The target is FliS, a gammaproteobacterial secretion chaperone that escorts flagellin toward export. The site lies almost entirely on its helices, where nonpolar side chains are interspersed with lysine, arginine and glutamate. The binder is a helical miniprotein of 87 residues. All the structures and outcomes here come from prediction, and none has been measured.

Target sequence: MYNARVKNYQKEALKTRVAGADRYEIIQMLMAGAVEKMVLAKVSIEKRHLEAKAEHISKASAILEALRGCLDFEVGGEVTENLYALYSYMIDRLLDASIQNDPAIIDEVSNLLKEIKSAWDAIPVDVRQQTLNDNGADANVG

Starting binder: MSEIAERALRKIVPLVFDEEFERLDPEEKYEKFLEAYEILRGLSPEDQEEVFEELRKRNPEIADELEQFFIIEEAEDMVFGRRRRRR

This is the structural model for those sequences.
Amino acid sequence: MYNARVKNYQKEALKTRVAGADRYEIIQMLMAGAVEKMVLAKVSIEKRHLEAKAEHISKASAILEALRGCLDFEVGGEVTENLYALYSYMIDRLLDASIQNDPAIIDEVSNLLKEIKSAWDAIPVDVRQQTLNDNGADANVG
Amino acid sequence: MSEIAERALRKIVPLVFDEEFERLDPEEKYEKFLEAYEILRGLSPEDQEEVFEELRKRNPEIADELEQFFIIEEAEDMVFGRRRRRR
């Protein structure tokens, strides 16, 4: 359960909540969307809906590319470089999954993203605010 | 509740509160939620909230799932711009 801040979002209009989301929250939503697309891709493979599978993988890959593109190398150092390589690996593996129609490869990528998302979700709110204020325009997000 | 919100609710309830909904696989559930999302995104923010308030009264679990679906789709739309929907 989220804190009182999350409850306040539920009481406000949904479109205002998304429009008012900070950069950390948008990244959380994108990670959740990529995981969702991978679940759909696996089901599409099982049902042999290969056009739907390709679409879901393409959308997941586009989200991973956006997450990779949000990394800030000026403040991130080795961690940012490792995340960039990890996202790049995940994008390449999703292509492999699509070519091979192999749901185990989708599981591999999904598990990696869930680990990244778990770490992202664990960042305390006060730390998020200080990072956003200190950087001005961009935080190191991924 | 506004007339627009009421009409939207009448379209959404059969999609997501059908007895068979819990038996749907993820792809089938996705299609139902996507159809509900297209109705919701056409509403004003005030009408959206009225619809979600009524959905929560009926089944808070499904309403929360649809709300999360809506938020995720809107975030993707914000980052990637508007895209053609498959339906």

In the starting model, the binder's fourth helix runs from the target's Leu14 and Val18, past Met29 and Leu30, to Ala62 and Ile63. Its second helix sits against target Leu40, Val43 and Lys47, and its arginine-rich tail reaches target Glu55. Every replacement below is in the binder, and the starting sequence is the best design so far until a candidate beats it.

The first candidate, E27D with R86I, underperforms badly in silico. Binder Glu27 hydrogen-bonds to target Ser44 and His49. The shorter aspartate loses those bonds, though it keeps the salt bridge to Lys47 and meets Val43. In the tail, isoleucine gives up Arg86's salt bridge to target Glu55. Either loss could be responsible.

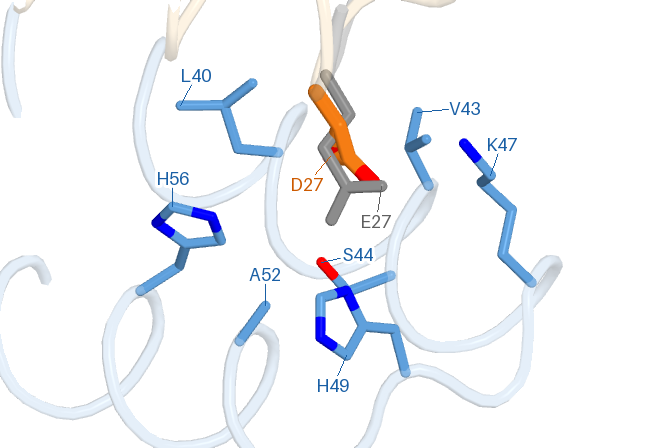
E27D near target Ser44, Lys47 and His49, with the old side chain in gray, the new one in orange and target residues in blue. In every panel, a dashed line is a polar contact in that particular model; only those that persist from model to model count as bonds in the text.

Combining E28K, E49L, I71V and R86K gives a large predicted loss. Val71 keeps isoleucine's contacts with target Arg17, Val18 and Met29, and Leu49 settles against Gln10 and Lys11. Lys28 drops a faint contact with target Lys47, and Lys86, although still positive, does not hold Glu55. Binder Phe80 also leaves target Ala66, so there are several possible causes.

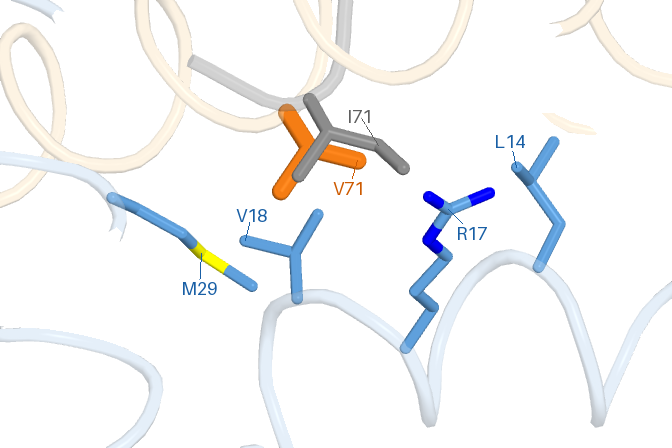
I71V among target Leu14, Arg17, Val18 and Met29.

With F69K and M78K, predicted binding is sharply reduced, and the binder cannot be placed reliably. Phe69 had rested against target Glu36, and Met78 against Val18. Putting charges where nonpolar side chains met the target may be costly, but there are no dependable new contacts to check this against.

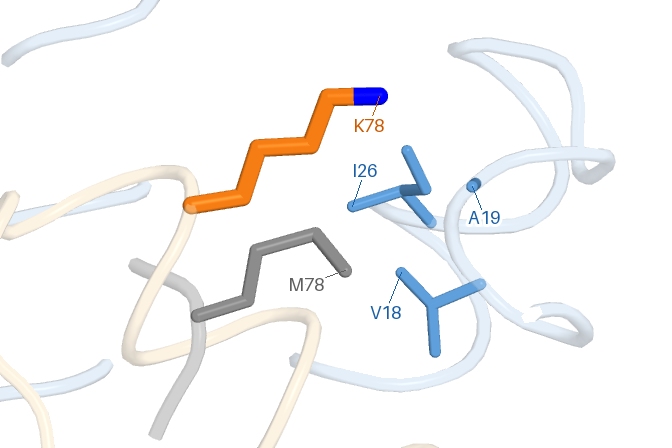
M78K beside target Val18, Ala19 and Ile26.

E49D and E74Q leave predicted binding essentially unchanged. Asp49, in the third helix, trades glancing contacts for a salt bridge to target Arg17, while Gln74 lies against Val18 as the glutamate did. The negative charge at 74 seems dispensable, and the new ion pair brings no evident reward.

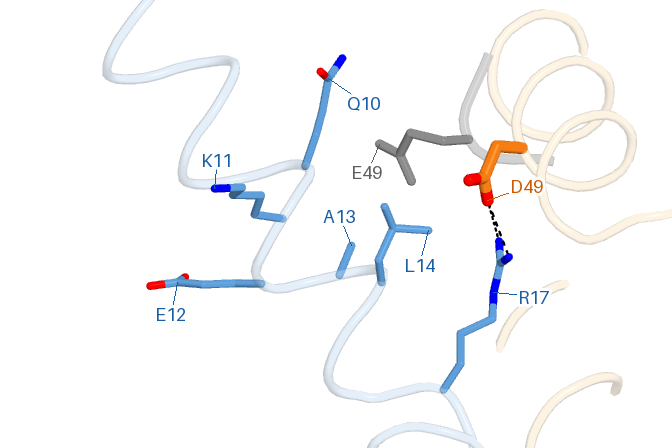
E49D near target Lys11, Leu14 and Arg17.

The candidate carrying E28S, E49A, Q68E and R86Q comes out behind in the prediction. Ser28 and Glu68 lose light contacts with target Lys47 and Arg17, and Ala49 rests on Lys11. The salt bridges from binder position 86 to Glu55 and from Glu27 to Lys47 both disappear, which may outweigh a new hydrogen bond from binder Tyr30 to target Lys59. Replacing Arg86 has again accompanied a loss, though never as the only change.

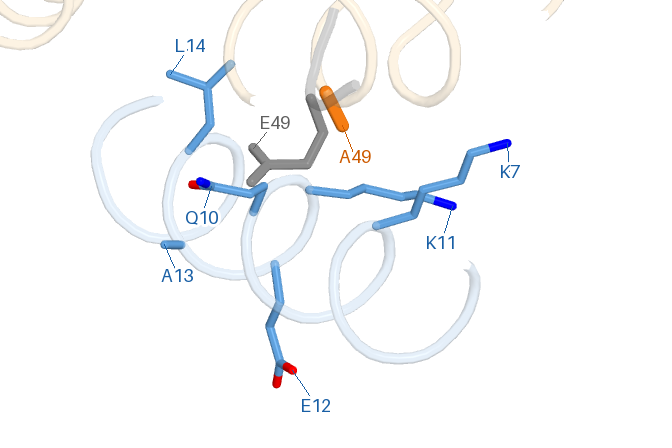
E49A alongside target Gln10, Lys11 and Leu14.

I72P with R82K is predicted to destabilize the complex severely, leaving no trustworthy placement of the binder. Ile72 lies within the fourth helix, against target Ala32, whereas Arg82 has no lasting partner on the target. Proline lacks the amide hydrogen that helical bonding needs, so a distorted interface helix is the likelier explanation.

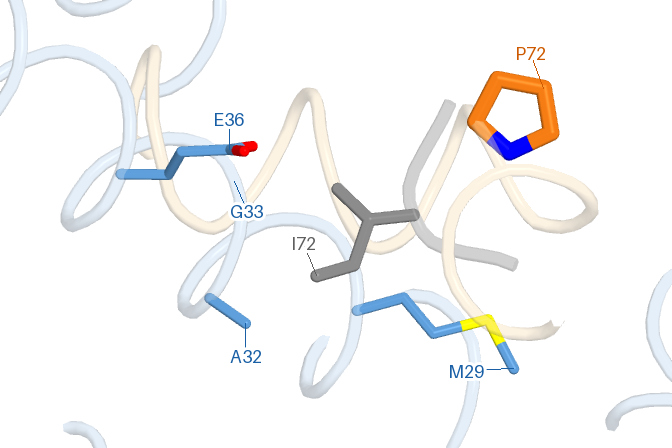
I72P, overlaid on the earlier design's pose, near target Met29, Ala32 and Gly33.

P26T and Y30F come out about level in the prediction. In the second helix, Thr26 takes over proline's contact with target Val43, and Phe30 stays on Leu40 while losing His56. The tyrosine hydroxyl appears to add little here.

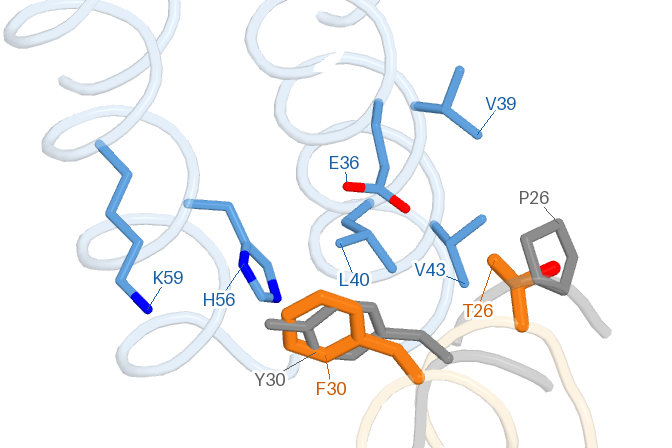
Y30F and P26T facing target Leu40, Val43 and His56.

Pairing E27L with E49N makes no appreciable difference in silico. Leu27 gives up glutamate's hydrogen bonds and salt bridge and instead nestles against target Leu40, Val43 and His49. Asn49 hydrogen-bonds to the backbone of target Lys11. Nonpolar contact at 27 can apparently stand in for the polar network.

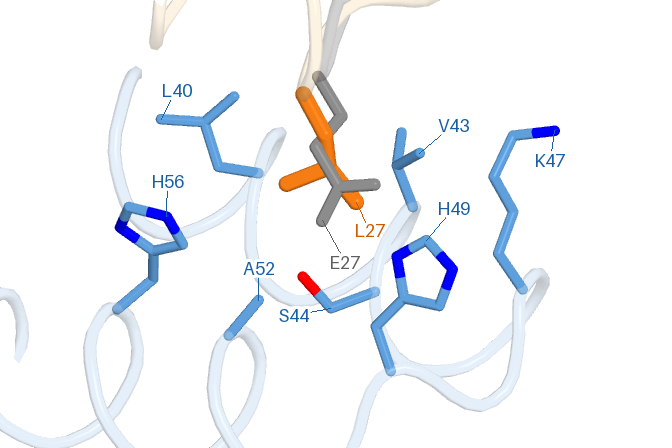
E27L among target Leu40, Val43, Lys47 and His49.

Next, P45A with I71M outperforms the starting design in silico and becomes the best design so far. Ala45 loses proline's faint touch on target Lys15. Met71 keeps Arg17 and Val18 and exchanges Met29 for Leu14. Its flexible, unbranched chain may fit that patch better, although removing a proline near the start of the third helix could also contribute.

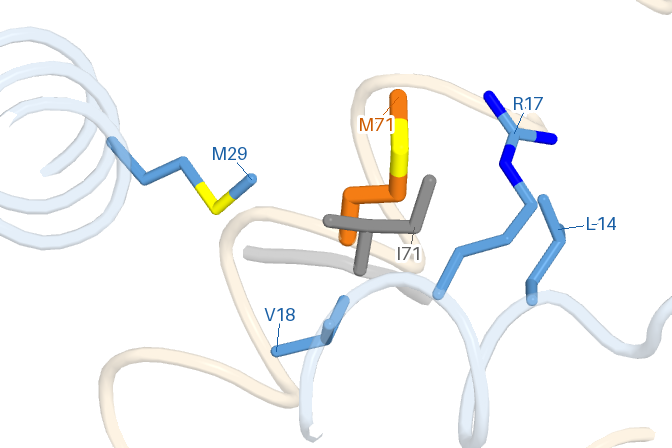
I71M amid target Leu14, Arg17, Val18 and Met29.

Built on that design, E27D, F52L, M71A and E74F produce a large predicted loss, with no dependable binding arrangement. The original side chains at 52, 71 and 74 all covered target Leu14 or Val18, and Glu27 bonded to Ser44, His49 and Lys47. Shrinking both Phe52 and Met71 plausibly strips too much from the nonpolar patch. Phe74 cannot be judged separately.

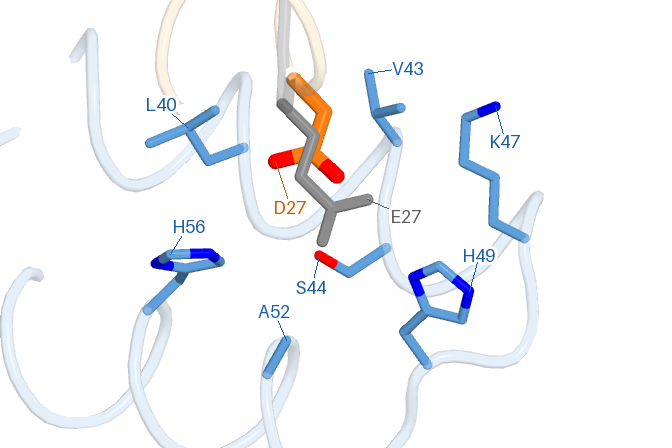
E27D near target Ser44, Lys47 and His49.

Y30I and E73N fall far behind in the prediction. Ile30 preserves tyrosine's contacts with target Glu36 and Leu40. Asn73 escapes an awkward proximity between glutamate and target Glu36, but also forfeits the salt bridge to Lys37. That bridge is the more visible loss, though the missing ring at 30 may matter too.

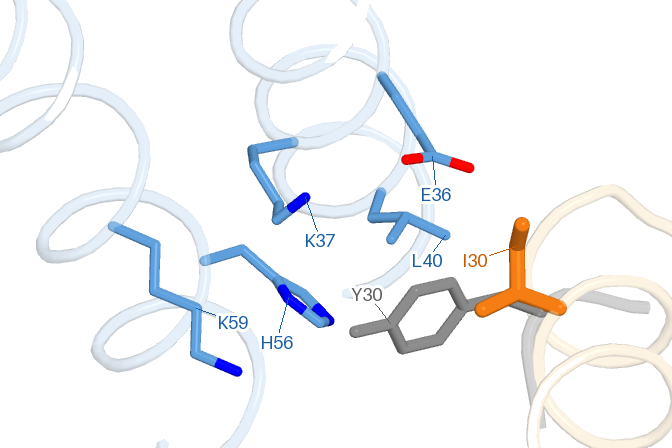
Y30I beside target Glu36, Lys37 and Leu40.

With E49N and E74Y, predicted binding is improved, and both are carried forward. Asn49 only brushes target Ala13. Tyr74 retains the Val18 contact and extends to Lys15, whose long aliphatic stem suits an aromatic ring. Binder Met78 meanwhile shifts from target Ile26 to Ala19. Since E49N appeared earlier without a gain, the tyrosine is the more probable source.

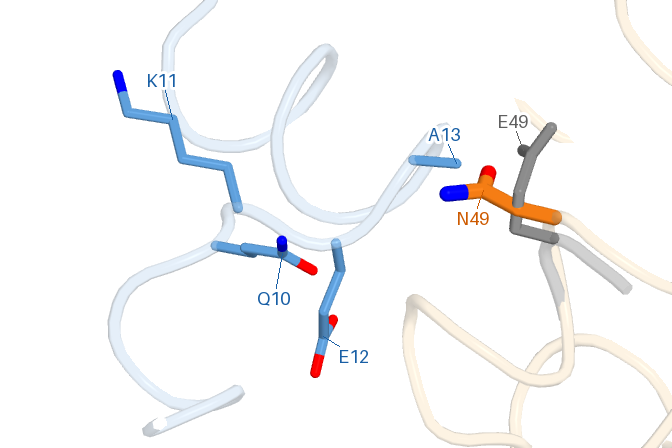
E49N near target Gln10, Lys11, Glu12 and Ala13.

E27L, R41Y, A45D and F80L together bring a predicted gain, giving a new best design so far. Leu27 replaces polar bonds with close contact against target Leu40, Val43 and Ser44. Tyr41 keeps a backbone hydrogen bond to Lys15, and Asp45 sits by Ala13 where alanine met Glu12. Leu80 holds target Ala62 and Ile63 while swapping Ala66 for Lys59, which binder Glu76 now also lies against. A closer fit around Lys59 may help, enough to offset binder Glu31 approaching target Glu55, but no single replacement can take the credit.

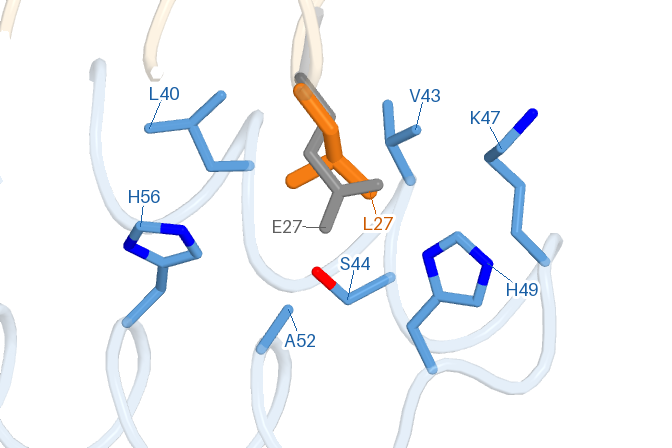
E27L among target Leu40, Val43, Ser44 and Lys47.

The set E76D, M78R, L80I and R85M underperforms that design in silico. Asp76 still touches target Ile63 but loses the salt bridges to Lys37 and Lys59, presumably for lack of reach. Arg78 keeps Ala19 and loses Val18, and the branched Ile80 retains only Ala62. Position 85 stays clear of the target either way. The fourth helix thus sheds both ionic and nonpolar contacts.

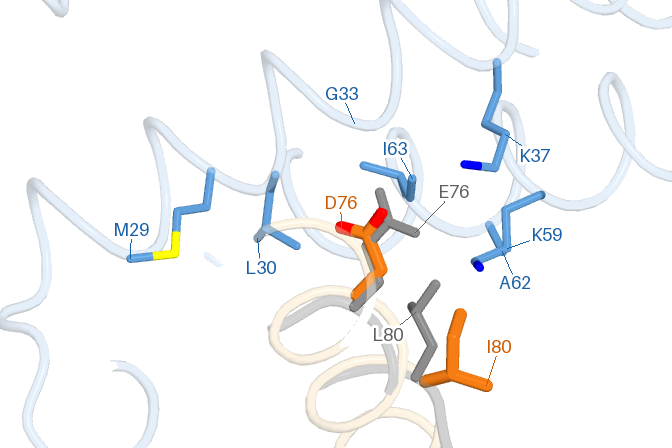
E76D and L80I facing target Lys37, Lys59, Ala62 and Ile63.

Y30E with I72A is predicted to destabilize the complex. Glu30 stays against target Leu40 and His56, even hydrogen-bonding to the histidine, but loses tyrosine's contact with Lys37. Ala72 grazes Met29 and Gly33, much as isoleucine did, and no longer reaches Ala32. Binder Glu76 also loses its bridge to target Lys59. The new hydrogen bond seems a poor exchange for these contacts.

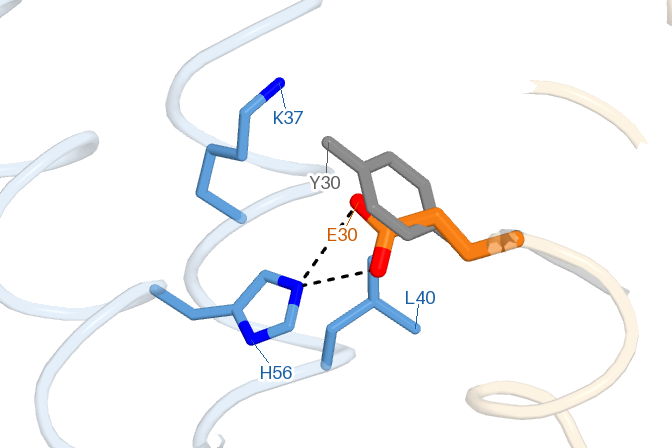
Y30E next to target Lys37, Leu40 and His56.

Predicted binding is greatly reduced by D25Y, L27V, F70I and M71E. Tyr25 abandons the salt bridge to target Lys47, Val27 loses Ser44, and Ile70 keeps Leu14 but loses Lys15. Glu71 pairs with target Arg17 and touches Val18 and Met29, yet both it and binder Phe52 come away from Leu14. Uncovering that leucine and putting a charge among nonpolar residues probably costs more than the ion pair returns.

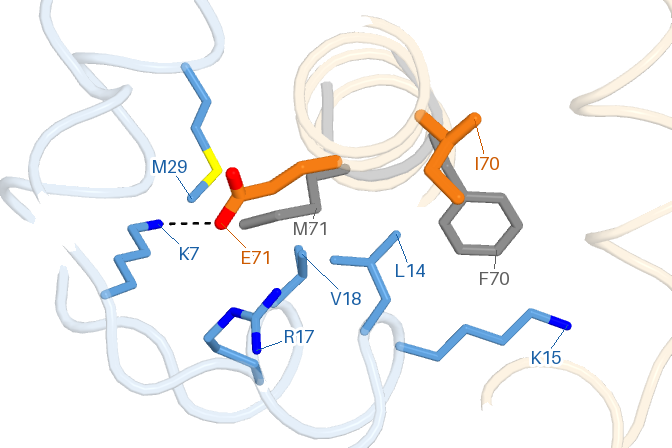
M71E and F70I around target Leu14, Lys15, Arg17 and Val18.

For D25G with R87K, predicted binding is about the same. Gly25, in a loop, loses the salt bridge to target Lys47, and neither residue at 87 engages the target. That bridge appears expendable, which suggests the previous candidate's loss arose mainly from its other replacements.

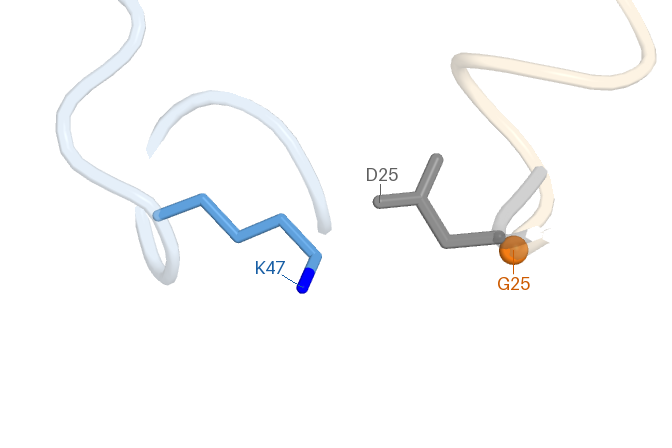
D25G beside target Lys47.

The best design overall is the one that introduced Leu80. It differs from the start by E27L, R41Y, P45D, E49N, I71M, E74Y and F80L, comes out far ahead of it in the prediction, and has a confidently modelled interface.

Final binder: MSEIAERALRKIVPLVFDEEFERLDPLEKYEKFLEAYEILYGLSDEDQNEVFEELRKRNPEIADELEQFFMIEYAEDMVLGRRRRRR

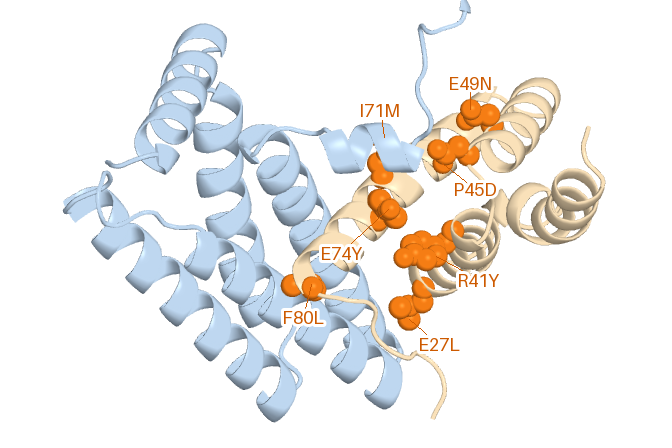
The whole final complex, with the target in pale blue, the binder in pale orange and side chains that differ from the start as orange spheres.

Because replacements always came in groups, the preferences at individual positions are inferences. The predictions favor generous nonpolar cover over target Leu14, Val18 and the stem of Lys15, supplied by binder Phe52, Phe70, Met71, Tyr74 and Met78. Further along the fourth helix, Ala75 and Val79 meet target Met29 and Leu30, and Leu80 fits against Lys59, Ala62 and Ile63. Charge looks most useful at binder 73 and 76, where full-length glutamates reach target Lys37 and Lys59. In the second helix, the predictions favor an aromatic ring at 30 against target Leu40, and accept leucine or glutamate at 27.

The changes to avoid are those that accompanied predicted losses: smaller or charged side chains at 71, a positive charge at 78, aspartate at 27, shortened or neutralized glutamates at 73 and 76, and proline within the fourth helix. Replacing Arg86 also went with losses early on, although it has no steady partner in the final model. Salt bridges at the rim, from 25 to target Lys47 or from 49 to Arg17, appear to add little to predicted binding.